Side-chain edits in a nanobody designed against AP complex subunit sigma

The target was AP complex subunit sigma from Neognathae.

Target sequence: MRFMLLFSRQGKLRLQKWYLATADKDKKKMVRELMQVVLARKPKMCSFLEWRDLKVVYKRYASLYFCCAIEGQDNELITLELIHRYVELLDKYFGSGLGQPEVNPKPP

Starting nanobody (VHH), numbered sequentially rather than by an antibody scheme: QVQLQESGGGLVQAGGSLKLSCTASGLTLDTYSMGWFRQIARKKREFVASIGPLLERTNYLDSVKGRFIISRDDAKNTLYLQMNSLKPEDTAVYYCAAIDILSVTSLRKVEYYWGQGTQVTVSS

Predicted complex (target, then binder):
Amino acid sequence: MRFMLLFSRQGKLRLQKWYLATADKDKKKMVRELMQVVLARKPKMCSFLEWRDLKVVYKRYASLYFCCAIEGQDNELITLELIHRYVELLDKYFGSGLGQPEVNPKPP
Amino acid sequence: QVQLQESGGGLVQAGGSLKLSCTASGLTLDTYSMGWFRQIARKKREFVASIGPLLERTNYLDSVKGRFIISRDDAKNTLYLQMNSLKPEDTAVYYCAAIDILSVTSLRKVEYYWGQGTQVTVSS
Repeated sequence: MRFMLLFSRQGKLRLQKWYLATADKDKKKMVRELMQVVLARKPKMCSFLEWRDLKVVYKRYASLYFCCAIEGQDNELITLELIHRYVELLDKYFGSGLGQPEVNPKPP
Repeated sequence: QVQLQESGGGLVQAGGSLKLSCTASGLTLDTYSMGWFRQIARKKREFVASIGPLLERTNYLDSVKGRFIISRDDAKNTLYLQMNSLKPEDTAVYYCAAIDILSVTSLRKVEYYWGQGTQVTVSS
């Protein structure tokens, strides 16, 4: 995996994770271009596309797009499953699997 | 700055209903897992209910299942808790809480945002 983006339907970048060293100027250009390409696709289009020398796997959940850029030898179907499992873990984070706050809550 | 404000608490007779609201300012809720906790005097806060931002998956404390319904309206930046068939044991201060699910994934410091609390008193 080269990078992952989370962005809103309106094109607001919420998270970027880079797994390969990349100059900040190039990151900005790549993010803008890829968001534009993904957001222009119709809802019924498949979750896979080719962009530059990369494969892109994306899926929308509620208001957020999860978008992964992978190399040619990487498996798109495995990547899509990883996105879904990641979404399931994130959605369960609050109140499940984590201990109750034992922290001394400041009283109001 | 980020603030959560609860409302809708009060005094109600056993068997009655209340609906709590929690409105957020200074953030949008679209990436926040939201929940309700309650605190009986001199006890630790206990989890009541939660709802996720991506799939709206809900979880409930066993003792409130079937009586309480959590929901969210991200367009209004508001979390709700419909409390039905209230019992005296439900008497507590109810706190709204939010956690940004993106903070968990980025190795950044994980932080809950907490409301100030609203008192719910159920008389027998």

All structures and binding effects described here were computed, and none were measured.

The first candidate, T105L in CDR3, left predicted binding about the same. Threonine had rested against target Y86, whereas leucine lay against target L15 and L90. Binder V104 also reached L90, and binder Y112 gained a hydrogen bond to the backbone of target G95. These added contacts brought no clear advantage, and the starting sequence remained the working design.

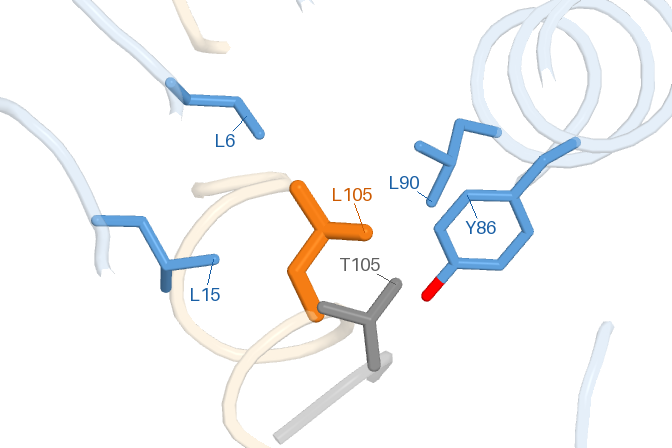
T105L near target L6, L15, Y86 and L90, with the old side chain in gray, the new one in orange and target residues in blue. These views use one predicted model apiece and draw its polar contacts as dashes; only those that persist from model to model count as bonds in the text.

The CDR3 pair V110L+Y112S gave a poorer predicted binder. Position 110 stayed marginal, grazing target V103 instead of Y93. Binder Y112 had packed against target F94, but the small serine met target P105 instead, and the pose shifted. Losing the aromatic ring may have been costly, although the two edits could not be separated.

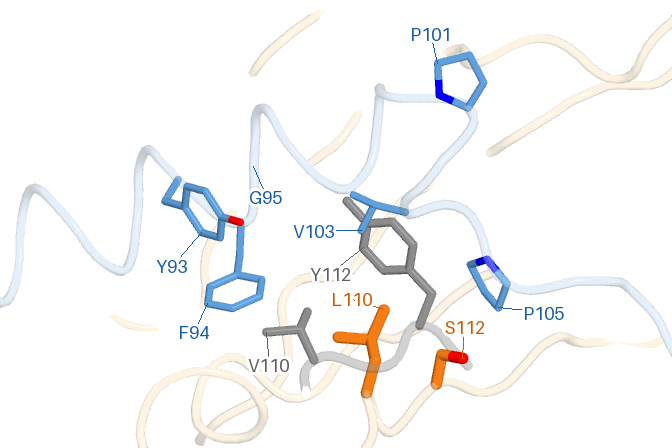
V110L+Y112S with target Y93, F94, V103 and P105.

P53L, in CDR2, was predicted to weaken binding greatly. The proline had only brushed target A62 and D91, yet the leucine candidate could not be placed on the target with confidence. Proline restricts the backbone and may have shaped the following stretch, where binder residues 54 to 57 made backbone hydrogen bonds with target D91.

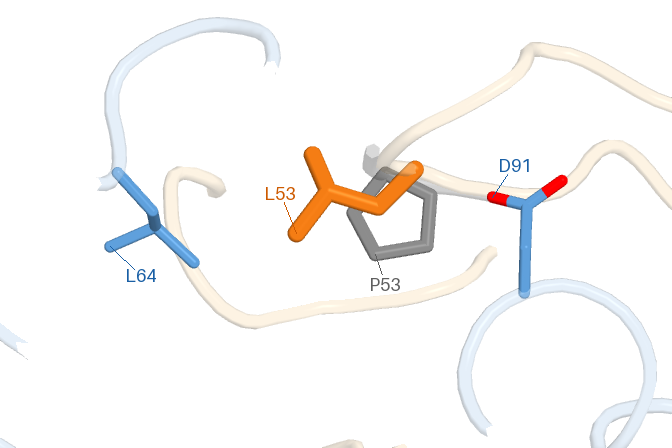
P53L beside target L64 and D91.

At the next CDR2 position, L54R also produced a much poorer predicted binder. The leucine had sat among target F66, V87 and L90, and with arginine no reliable pose emerged. A long, charged side chain was probably unsuited to this hydrophobic patch, which offered little to compensate for stripping away its water.

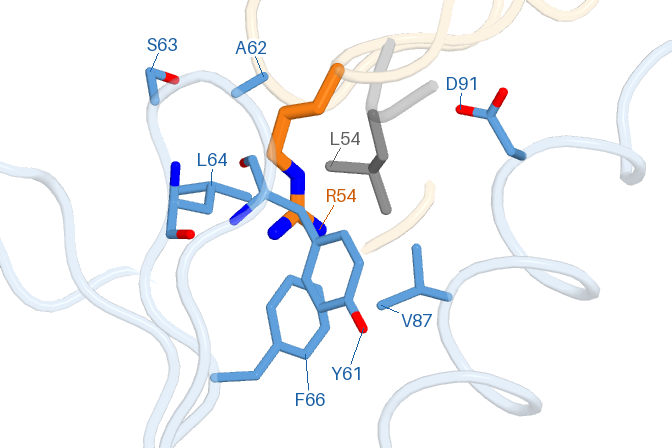
L54R laid onto the earlier design's pose, among target Y61, L64, F66, V87 and D91.

Together, the CDR3 edits T105K+Y112F were predicted to weaken binding. Lysine made only glancing contact with target Y86 and L90, and phenylalanine lay on target L98 rather than F94. The pose moved, and hydrogen bonds were lost between binder T31 and target R14 and between binder E56 and target D91. This candidate alone could not show which edit was responsible.

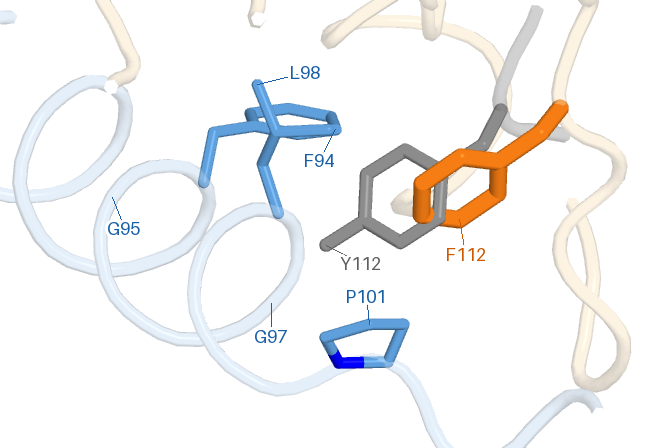
Y112F, from T105K+Y112F, with target F94, G95, L98 and P101.

The candidate carrying S33P in CDR1 was a far poorer predicted binder. Serine had lain against target F94, and the proline version had no dependable pose. Proline lacks a backbone amide hydrogen and restricts backbone angles, so it may have distorted the end of CDR1 where it met the target.

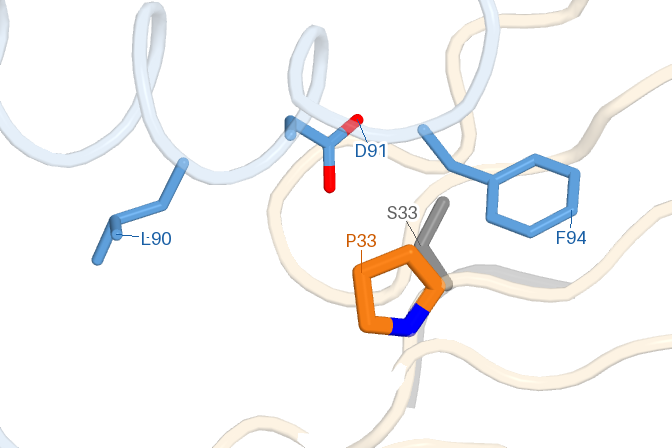
S33P laid onto the earlier design's pose, near target L90, D91 and F94.

Y112F on its own was predicted to weaken binding. The CDR3 ring left target F94 for L98, V103, N104 and P105, and binder S50 also lost its contact with F94. Since only a hydroxyl had been removed, that group may have helped to position the ring. The result also showed that the earlier decline could have arisen without T105K.

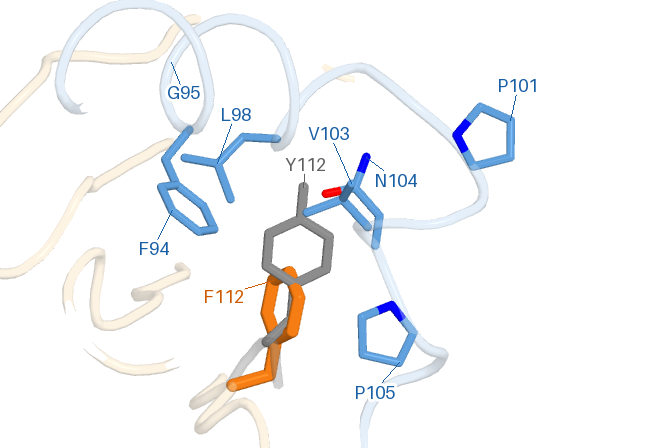
Y112F with target F94, L98, V103, N104 and P105.

K109P, in CDR3, yielded a better predicted binder and became the working design. Neither lysine nor proline made a persistent contact with the target, so the contacts did not explain the gain. One possibility was that proline stiffened the loop in a useful conformation.

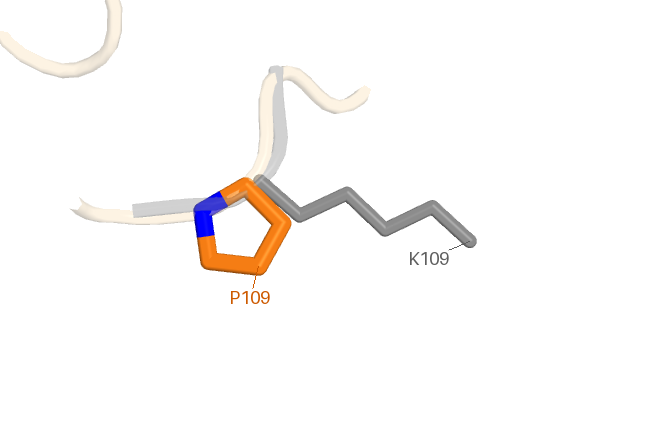
K109P with the old binder laid onto the new pose and no target residue close enough to be drawn.

Introducing G52Y into CDR2 was predicted to weaken binding sharply. Glycine had hardly reached target D91, while tyrosine pressed against D91 and G95. The pose shifted, and binder E56 and R57 lost their backbone hydrogen bonds to D91. The site apparently needed the small size or backbone freedom of glycine more than additional packing.

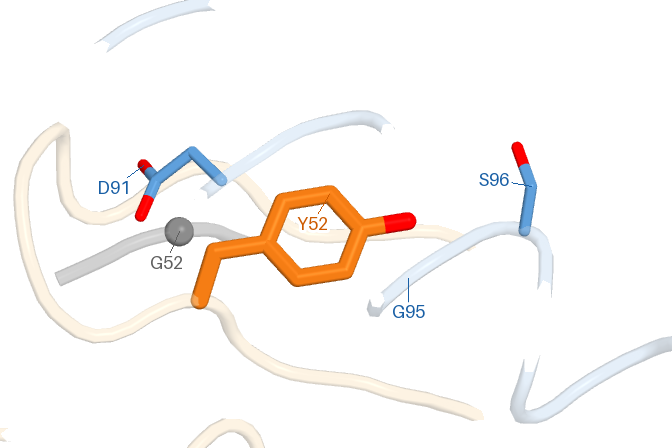
G52Y beside target D91, G95 and S96.

The combination T31I+R57S was predicted to strengthen binding, and both edits joined K109P in the working design. In CDR1, threonine by then only skimmed target R14, whereas isoleucine packed against it. In CDR2, arginine had formed a salt bridge with target E88 but had also placed its positive charge near target K92. Serine gave up the salt bridge, kept the backbone hydrogen bond to target D91 and added a further hydrogen bond to that residue. Closer packing, relief of repulsion and the new bond were all plausible contributors, but neither edit was tested alone.

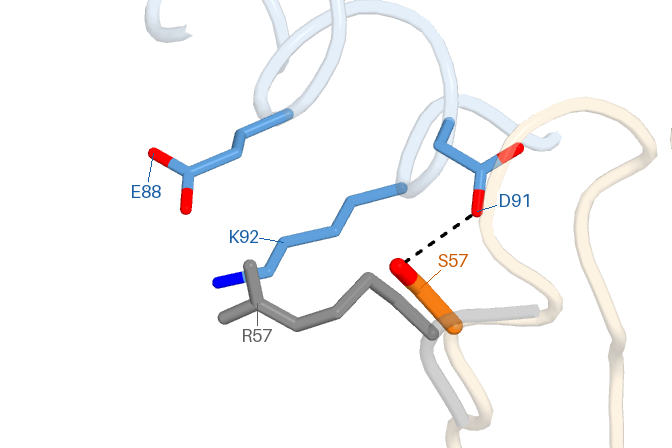
R57S, from T31I+R57S, with target E88, D91 and K92.

Applied to this updated working design, P53L again gave a much poorer predicted binder. The proline's light contacts with target A62 and D91 were as before, and leucine again left the pose uncertain. The repetition supported a structural role for this CDR2 residue.

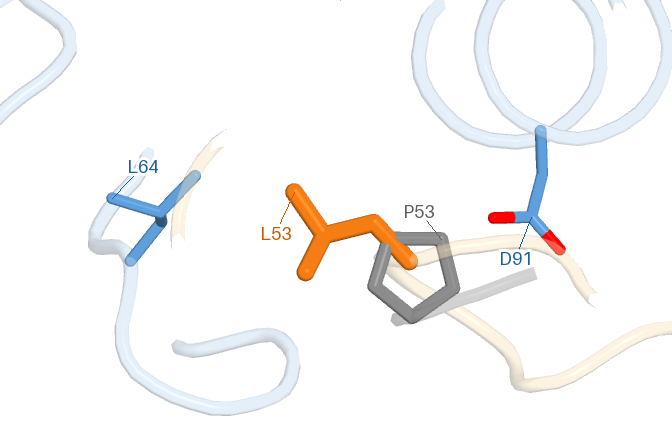
P53L in the updated design, near target L64 and D91.

With N59Y in CDR2, the candidate was a poorer predicted binder. Asparagine had made slight contact with target K92, and tyrosine spread across K92, G95 and S96. The pose changed, with binder I101 gaining contact with target F94 and binder S57 no longer packing on target D91. The larger ring may have disturbed the fit of CDR2 against the helix.

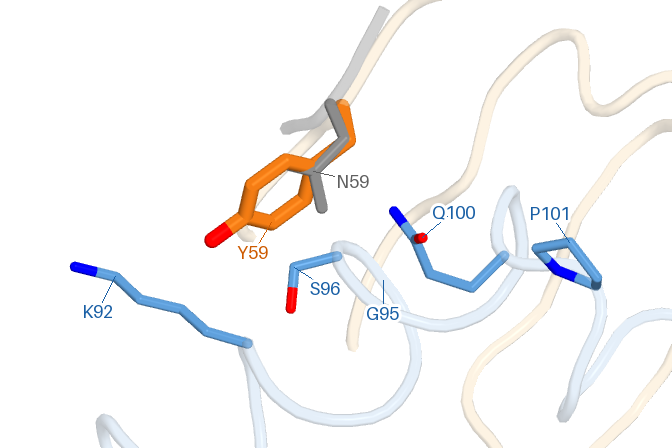
N59Y with target K92, G95 and S96.

G35N, at the end of CDR1, was predicted to strengthen binding and was carried into the working design. Glycine and asparagine alike had only a faint contact with target F94. The pose did shift, suggesting an indirect effect on how the nanobody sat, but no new contact accounted for the improvement.

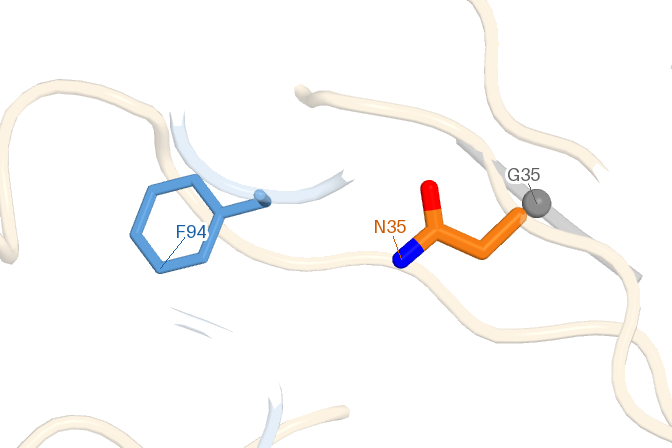
G35N near target F94.

L29D+P53L, spanning CDR1 and CDR2, made a far poorer predicted binder. Binder L29 had had no lasting target contact and P53 only slight ones, and the candidate settled into no trustworthy pose. Because P53L alone had done the same in earlier designs, nothing could be concluded about L29D.

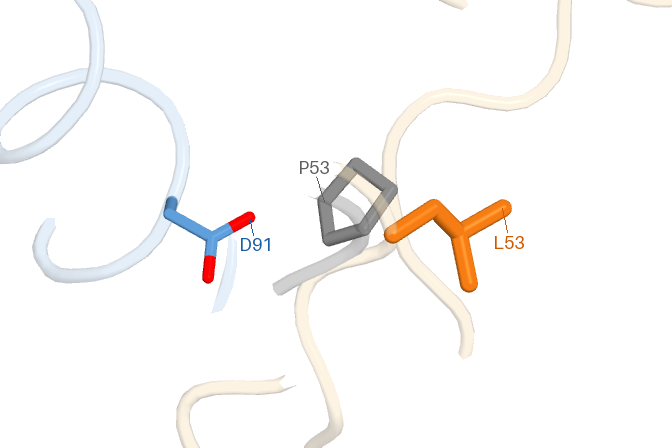
P53L, from L29D+P53L, beside target D91.

S33G in CDR1 had little effect on predicted binding and was not retained. The serine's contact with target F94 gave way to a slight one with G95, while binder F37 reached target G97 and binder L102 reached target L90. The serine side chain thus seemed dispensable, which suggested that the earlier proline had done harm through its rigidity or bulk.

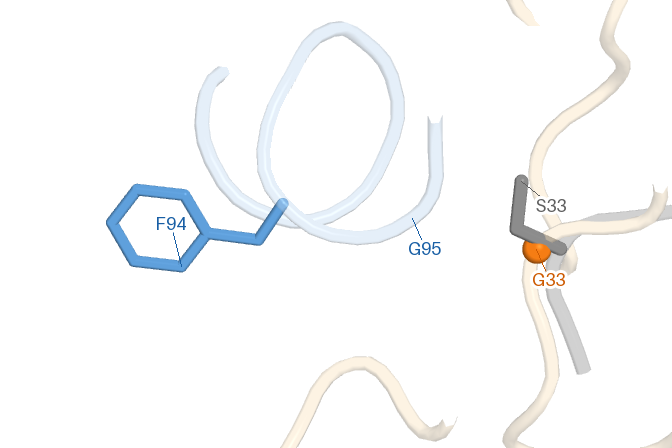
S33G with target F94 and G95.

The edits N35G+G52P, in CDR1 and CDR2, were predicted to weaken binding severely. Binder N35 and G52 had lain at the fringes of target F94 and D91, respectively, and the candidate could not be confidently positioned. Earlier designs had held a pose with glycine at 35, so G52P was the likelier cause, though it was not isolated. Like tyrosine, proline would have added bulk at 52 and reduced backbone freedom.

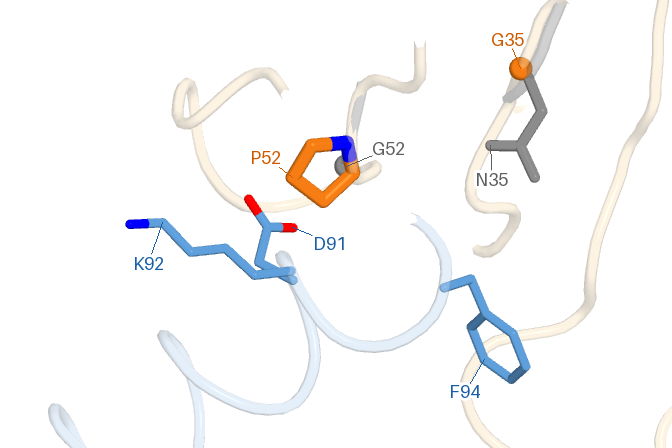
N35G+G52P laid onto the earlier design's pose, near target D91, K92 and F94.

I99P in CDR3 resulted in a much poorer predicted binder. Isoleucine had packed against target F94, which proline scarcely reached. The pose shifted, and although binder V110 moved onto F94, binder L102 lost target L6 and R14, and binder S57 lost its packing on target D91. Proline probably both removed useful hydrophobic surface and redirected the loop.

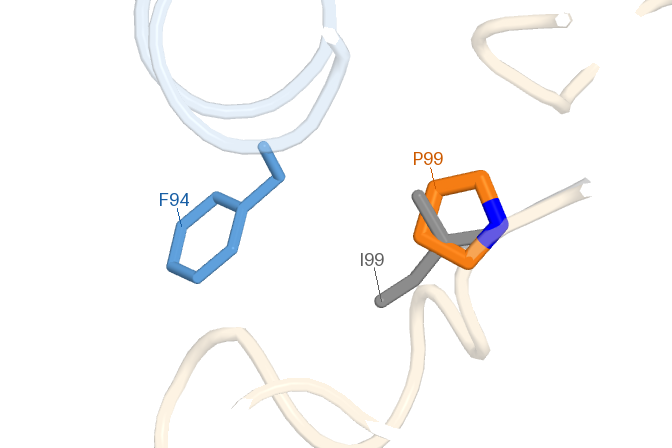
I99P near target F94, with the old binder laid onto the new pose.

The best design overall carried T31I+G35N+R57S+K109P. It was a far better predicted binder than the starting nanobody, and its interface was modelled with confidence.

Final sequence: QVQLQESGGGLVQAGGSLKLSCTASGLTLDIYSMNWFRQIARKKREFVASIGPLLESTNYLDSVKGRFIISRDDAKNTLYLQMNSLKPEDTAVYYCAAIDILSVTSLRPVEYYWGQGTQVTVSS

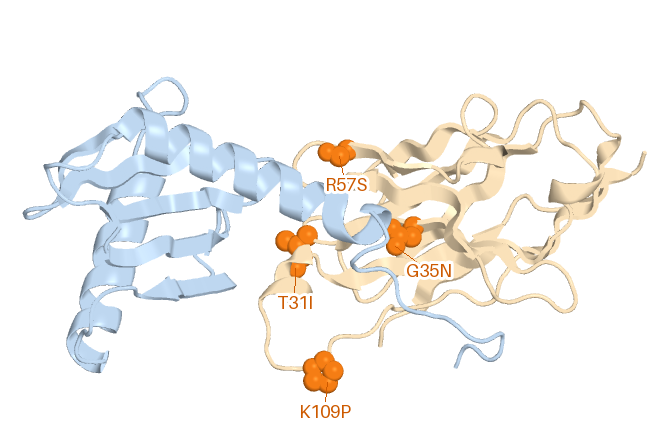
The final complex, with the target in pale blue, the binder in pale orange and side chains that differ from the start as orange spheres.

Overall, the predictions favored a binder whose CDR2 backbone, at positions 54 to 57, hydrogen bonded to D91 on the target helix. Hydrophobic side chains flanked this anchor, with binder L54 against target L64, F66, V87 and L90, and binder L55 against target Y61, V87 and E88. In CDR3, binder I99 covered target F94, L102 met target L6 and R14, and V104 met target Y93. Small, polar S57 and hydrophobic I31 were favored as a pair, with I31 finally resting on target L64. Binder G52 and P53, and the additions N35 and P109, mattered despite little or no target contact, and tyrosine was preferred to phenylalanine at 112.

The predictions disfavored arginine in the hydrophobic site of binder position 54, bulky rings at 52 or 59, leucine in place of P53, and proline at 33, 99 and probably 52. Added contacts were no guarantee of stronger predicted binding, particularly when they came at the expense of those with target D91 or F94.